# Nanobody recognition of a bacterial cytotoxin

The target is a bacterial cytotoxin, or possibly one domain of it. The site considered here combines a helical face, where lysines lie among hydrophobic side chains, with the neighboring N-terminal strand.

Target sequence: MRMARTKLFKKDYKELPKTVQGKFKKKIVLFIGDIKHPSLRVKKMKGNTGVWEASVDMFYRFTFEIHPDHYILRRIGPHDRVLRNP

Starting nanobody (VHH): QVQLQESGGGLVQAGGSLRVSCAASGRTSSVDIFAWFRQAPGKEREFLAAMLDDKYTAYGDSVRGRFTISRDYAKNSVDLQLDGLRPEDTAVYYCAAYNIGATFGSANSRTYWGQGTQVTVSS

A model of the two together, with the target as the first chain:
Amino acid sequence: MRMARTKLFKKDYKELPKTVQGKFKKKIVLFIGDIKHPSLRVKKMKGNTGVWEASVDMFYRFTFEIHPDHYILRRIGPHDRVLRNP
Amino acid sequence: QVQLQESGGGLVQAGGSLRVSCAASGRTSSVDIFAWFRQAPGKEREFLAAMLDDKYTAYGDSVRGRFTISRDYAKNSVDLQLDGLRPEDTAVYYCAAYNIGATFGSANSRTYWGQGTQVTVSS
Repeated sequence: MRMARTKLFKKDYKELPKTVQGKFKKKIVLFIGDIKHPSLRVKKMKGNTGVWEASVDMFYRFTFEIHPDHYILRRIGPHDRVLRNP
Repeated sequence: QVQLQESGGGLVQAGGSLRVSCAASGRTSSVDIFAWFRQAPGKEREFLAAMLDDKYTAYGDSVRGRFTISRDYAKNSVDLQLDGLRPEDTAVYYCAAYNIGATFGSANSRTYWGQGTQVTVSS
């Protein structure tokens, strides 16, 4: 599976605290290896066709799309912001 | 534009150890994640370990505590140390490289695979 990210994801990521960026790096390493790993807490988002979310930590999430041959990372940020704008 | 070559596979007795290495060449500055997978005949490809920025690591549950991913700067390789080997570890071991900022539209431009190295563990 290939991986891409949106321009919004790049902007969202740059705005994160450095500590959260580090936590995301650990999670994306795991995501590449096993998207079903329990610590990622992957689930399909309600009200949005084809958009999924995963955990960075207790307060931060990222969203993504699943396509036949790749993932697209969409947004990353505080839980409430990600829910409003997935 | 990135070529990956695995080495270090072979035949080993149960309980033994091997070190497999992944050498990368070409435009490696675009790669931020190196990973190891394995695939036994008739099985799905299984995640073993990955490393981001030579620092952040994750391991598959089946190999945690037995396998160790590391960077060897002298050889310019990403290695996987395989300890406590069992016959069930018999597989082709694959190196992969990723760029998580990749755009889609070019076939395989953001994920690179090696040809694999065979590890066989005899009982």

All structures and outcomes described here are predictions, with no affinity measurement behind them. Each design is made from the running best and compared with it. Residues are numbered sequentially along each chain, not by an antibody scheme, and belong to the nanobody unless identified as the target's.

## The helical face and its surroundings

The first design, I33V in CDR1, is disfavored by the calculation. I33 rests against target I32, whereas the valine variant cannot be placed reliably on the target. Valine is one carbon smaller, so lost hydrophobic reach is a plausible cause. I33 is kept.

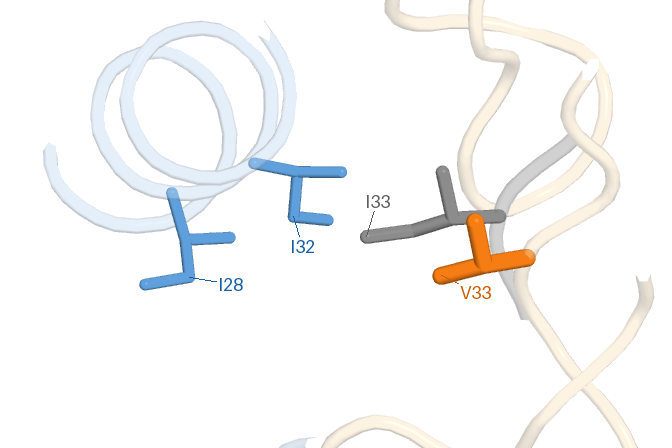
I33V beside target I28 and I32, with the old side chain in gray, the new one in orange and target residues in blue. In every panel, a dashed line is a polar contact in that particular model; the text counts only contacts that most of the models share.

L52I, in CDR2, leaves predicted affinity about the same. Both isomers lie against target K25 and V29, suggesting that this spot accepts either branching pattern. Elsewhere, D53 gains packing against target K25 while I100 loses touch with target I28. The starting design remains the running best.

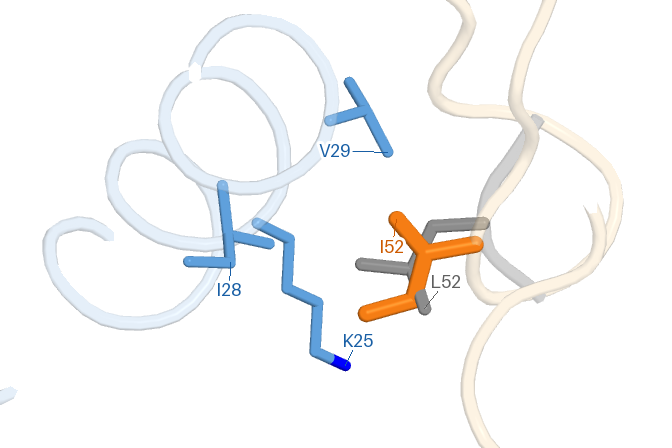
L52I with target K25, I28 and V29.

The calculation is indifferent to S106Q in CDR3. Serine has no persistent partner, while glutamine makes backbone hydrogen bonds with target R5 and K10. The added bonds bring no evident advantage, and serine stays.

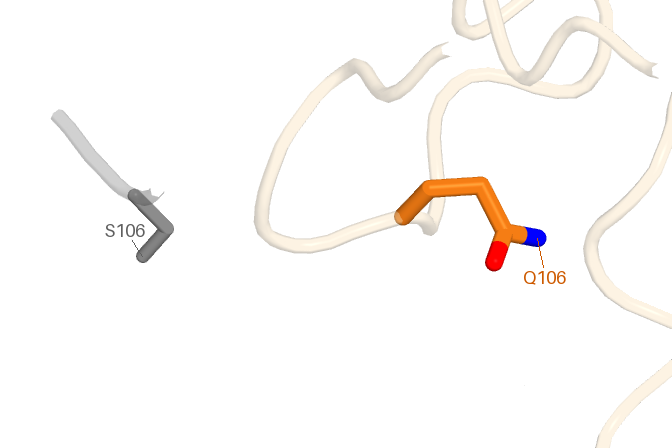
S106Q, with the old binder overlaid on the new pose and no target residue near enough to draw.

With Y56F in CDR2, predicted affinity is higher. Tyrosine lies on target G22, K25 and K26; with phenylalanine, the pose shifts and the ring covers target K26, V29 and L30. Removing the hydroxyl probably suits this more hydrophobic stretch of helix.

Other contacts move too. D32 takes over the salt bridge to target K25 from D53, I33 reaches target V29 as A58 leaves it, and framework F37 meets target I32. The benefit may therefore extend beyond the ring itself. Y56F is carried forward.

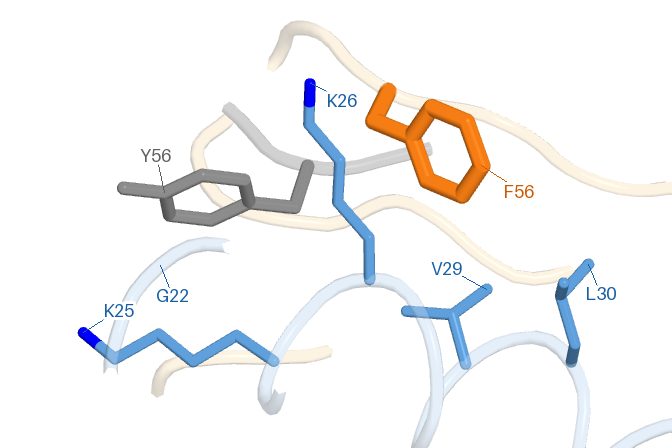
Y56F with target G22, K25, K26, V29 and L30.

At the same position, F56I lowers predicted affinity. The pose shifts again, and isoleucine touches target K25 and K26, leaving target V29 and L30 to the small A58. Although S109 gains a hydrogen bond to the backbone of target M3, D32 loses its salt bridge and I33 parts from target I28 and V29. Hydrophobicity alone seems insufficient, and a flat ring may seat the nanobody better. F56 remains.

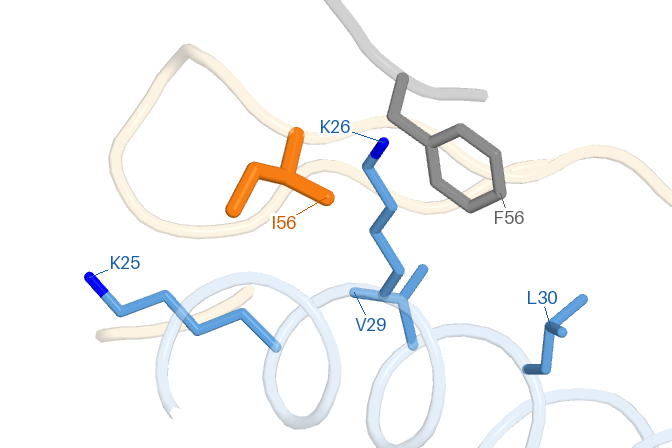
F56I with target K25, K26, V29 and L30.

## The N-terminal segment and nearby basic residues

Y98N, in CDR3, is strongly disfavored by the calculation. Tyrosine links the two parts of the site, hydrogen-bonding to the backbone of target M1 while resting against target M3 and I32. Asparagine yields no dependable model of the complex. Its amide can form hydrogen bonds but probably lacks the reach and surface to replace the ring, and Y98 is retained.

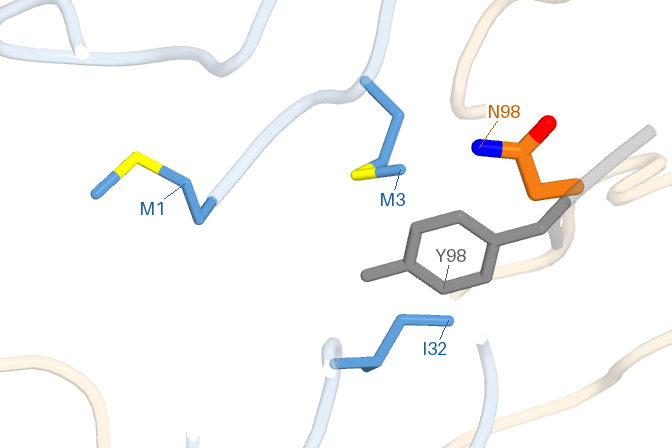
Y98N overlaid on the earlier design's pose, with target M1, M3 and I32.

Predicted affinity is far lower with D32K in CDR1. Aspartate forms a salt bridge with target K25, and the lysine variant has no well-defined binding position. The likely reason is that charge reversal turns attraction into repulsion. D32 stays.

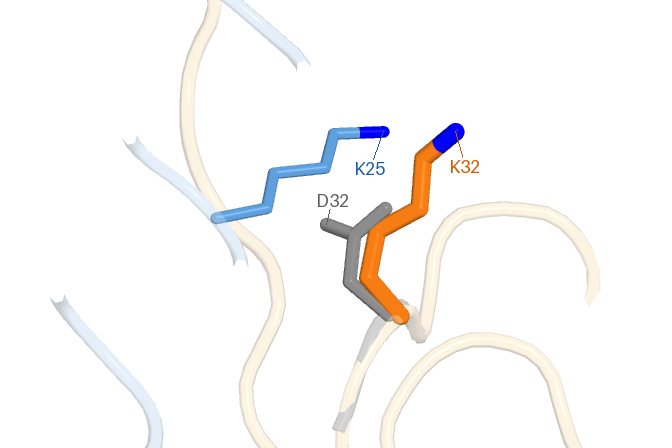
D32K overlaid on the earlier design's pose, with target K25.

F104M, in CDR3, makes little difference to predicted affinity. Phenylalanine contributes a backbone hydrogen bond to target R5; methionine leans on that arginine and makes a backbone hydrogen bond to target K10. The aromatic ring appears dispensable among these basic neighbors, but the running best is unchanged.

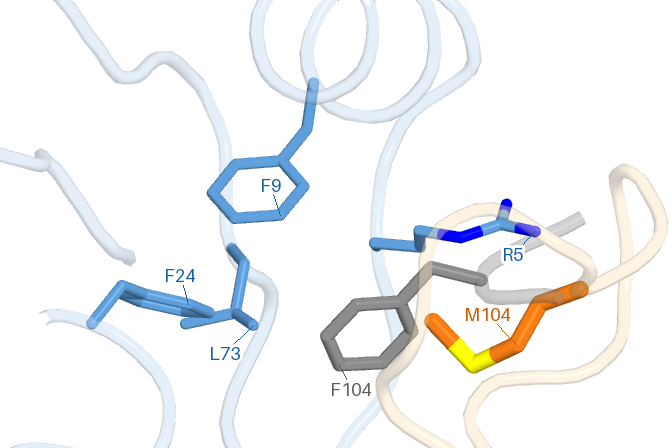
F104M with target R5, F9, F24 and L73.

The calculation heavily disfavors Y98I. In place of tyrosine's hydrogen bond to target M1 and packing against target M3 and I32, there is no trustworthy arrangement to inspect. Taken with the asparagine result, this suggests that neither a small polar group nor aliphatic bulk can stand in for tyrosine, which is kept.

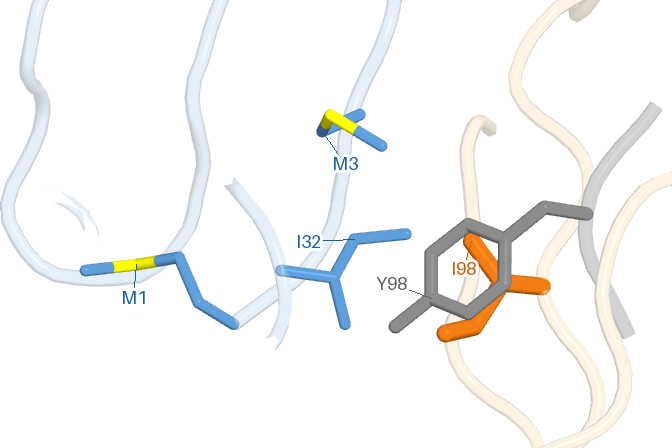
Y98I with target M1, M3 and I32.

T111D, near the end of CDR3, is favored by the calculation. Aspartate preserves threonine's packing against target R2 and its hydrogen bond to the backbone of target M3, and adds a salt bridge to that arginine. N99 also gains a backbone hydrogen bond to target R5. The advantage probably comes from adding a complementary charge without sacrificing existing contacts. The running best becomes Y56F+T111D.

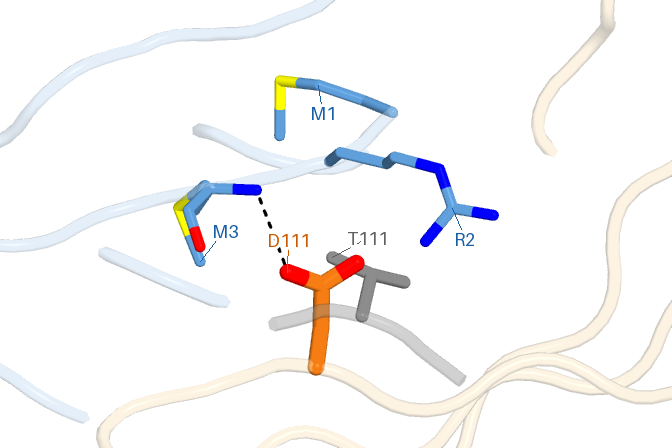
T111D with target M1, R2 and M3.

Y98E gives a much lower predicted affinity. Glutamate forms a salt bridge with target R5 but gives up tyrosine's contacts with target M1, M3 and I32. The losses spread: D111 no longer bonds to the backbone of target M3, D32 loses packing against target K25, and I33 leaves target I28. An ion pair apparently cannot compensate for a residue that may hold both parts of the interface in register. Y98 is again retained.

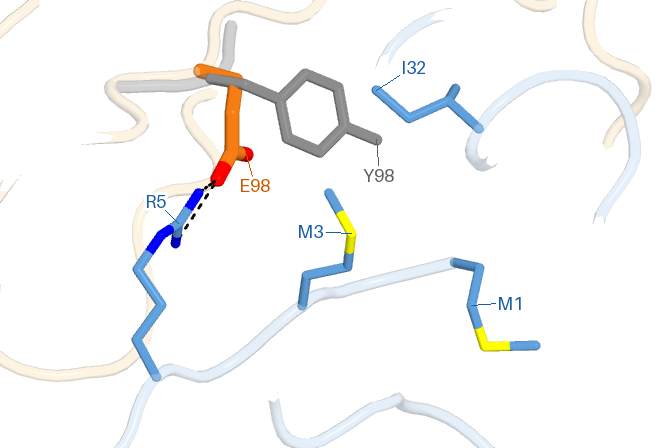
Y98E with target M1, M3, R5 and I32.

## The CDR3 loop beside target K10

F104D raises predicted affinity. In the running best, phenylalanine only grazes target R5, whereas aspartate forms a salt bridge with target K10. New packing also appears between F37 and target M1, F56 and target L30, and T103 and target K14. Since methionine is neutral here, the gain more likely reflects the negative charge than removal of the ring. The running best is now Y56F+F104D+T111D.

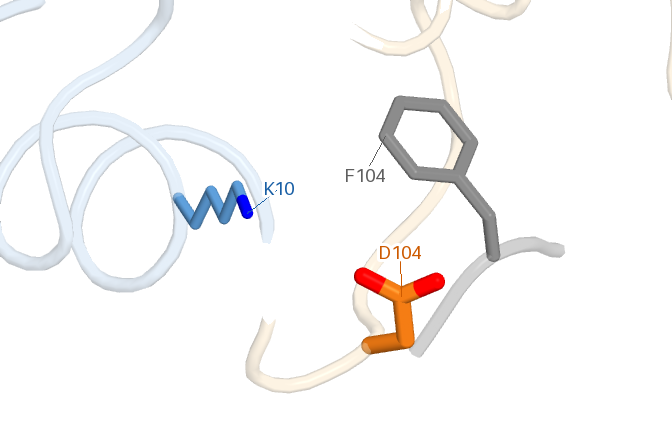
F104D with target K10, the old binder overlaid on the new pose.

S106L is neither favored nor disfavored. Serine at this stage makes a backbone hydrogen bond to target K10, while leucine merely brushes target K7 and K10. With glutamine also neutral earlier, side-chain identity seems to matter little here. The mutation is not carried forward.

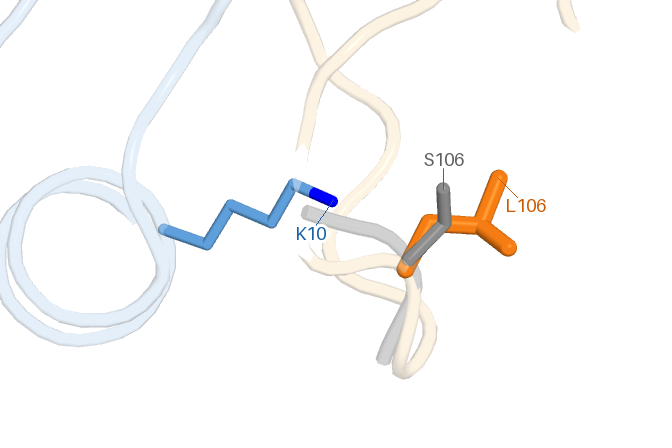
S106L with target K10.

## The hydrophobic patch around target F24 and the interface rim

Predicted affinity holds about level with I100P in CDR3. Isoleucine makes a backbone hydrogen bond to target R5 and sits against target F24, K25 and I28; proline keeps all but the lysine contact. Packing is also lost between I33 and target I32, F37 and target M1, and L52 and target V29. The contacts do not explain why these losses cost so little. The running best stands.

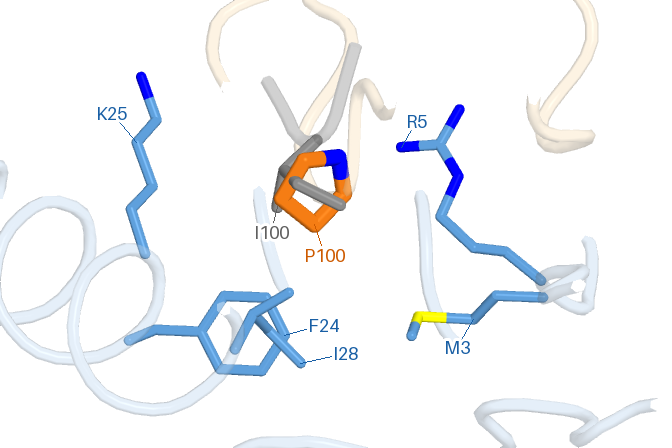
I100P with target M3, R5, F24, K25 and I28.

The calculation favors I100F. Phenylalanine still touches target F24 and I28 and extends its packing to target R5 and Y13, giving up the backbone hydrogen bond and the contact with target K25. A broad ring plausibly fills this partly aromatic patch better than isoleucine or proline.

Further along CDR3, S109 meets target K10, and target R5 gains a backbone hydrogen bond with R110 and a salt bridge with D111. Together these gains appear to outweigh the lost contacts of I33 with target I32, L52 with target V29, and T103 with target K14. I100F joins the running best.

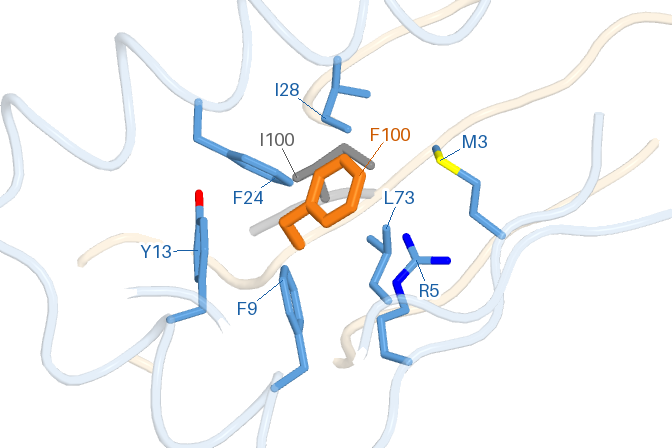
I100F with target R5, F9, Y13, F24 and I28.

N108I, also in CDR3, has no clear effect on predicted affinity. Asparagine has no lasting contact, while isoleucine touches target T6. I33 trades target I28 for target I32, and D53 regains its salt bridge to target K25. Against this, F56 leaves target K26, S109 loses a hydrogen bond to target R5, and framework R45 approaches the like charge of target R2. The changes may simply cancel, and N108 stays.

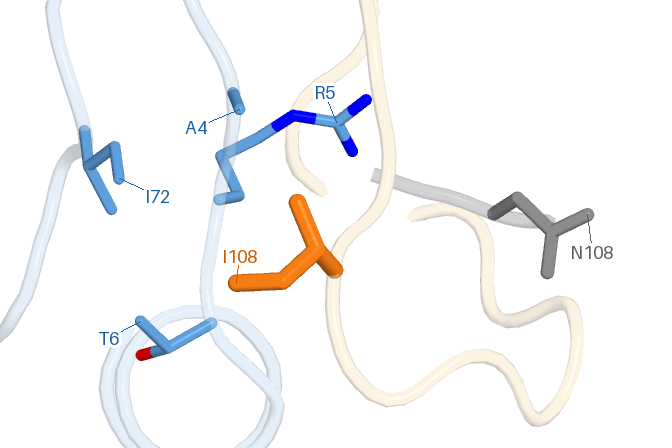
N108I with target A4, R5, T6 and I72, the old binder overlaid on the new pose.

For D32W in CDR1, predicted affinity is lower. Tryptophan spreads over target Y13, F24 and K25 but forfeits aspartate's salt bridge to that lysine. It may also compete with F100, which loses target Y13. I33 regains target I32 and F100 makes a backbone hydrogen bond to target R5, but R110 loses its own bond to that arginine, S109 leaves target K10, and R45 nears target R2. As with D32K, the result points to a need for negative charge here, and D32 is kept.

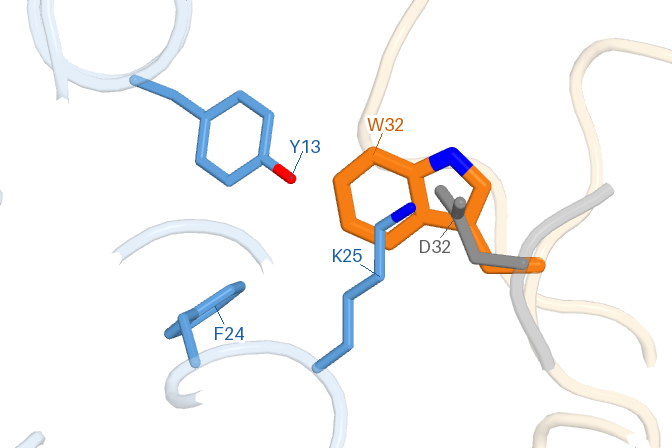
D32W with target Y13, F24 and K25.

## The interface as a whole

The best design overall is Y56F+I100F+F104D+T111D, whose predicted affinity is far higher than that of the starting nanobody. Its interface is modelled with confidence.

Final sequence: QVQLQESGGGLVQAGGSLRVSCAASGRTSSVDIFAWFRQAPGKEREFLAAMLDDKFTAYGDSVRGRFTISRDYAKNSVDLQLDGLRPEDTAVYYCAAYNFGATDGSANSRDYWGQGTQVTVSS

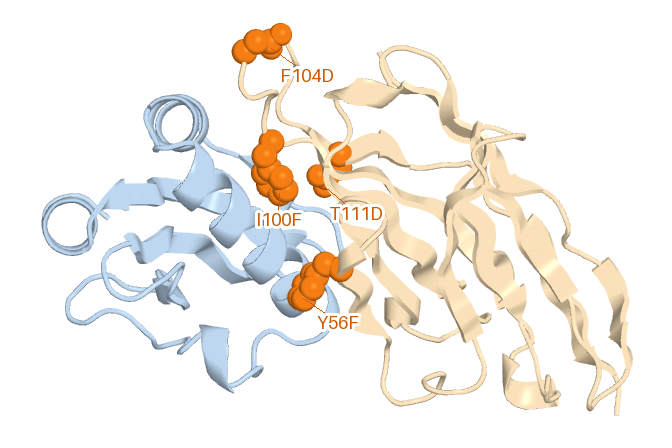
The final complex, with the target in pale blue, the nanobody in pale orange and the side chains of Y56F+I100F+F104D+T111D as orange spheres.

Against this target, the predictions favor an aromatic core bordered by acidic residues. Tyrosine at 98 links the target's N-terminus to target I32, phenylalanine at 56 covers target K26, V29 and L30, and phenylalanine at 100 fits against target Y13, F24 and I28. I33, L52 and the framework aromatics F37, F47 and W113 extend this packing, while CDR3 hydrogen-bonds along the target's N-terminal strand.

Aspartate is favored at positions 32, 104 and 111. D32 pairs with target K25, and D111 pairs first with target R2 and, in the final model, with target R5. D104 pairs with target K10 when introduced, though that bridge is not among the final model's main contacts. Positions 52, 106 and 108 tolerate the substitutions tried without benefiting from them.

The predictions argue against shortening I33, exchanging the ring at 56 for isoleucine, or putting a positive or bulky residue at 32. They argue strongly against replacing Y98 with a small polar, aliphatic or acidic side chain. Negative charge appears to help on this basic surface only where it leaves the core packing intact.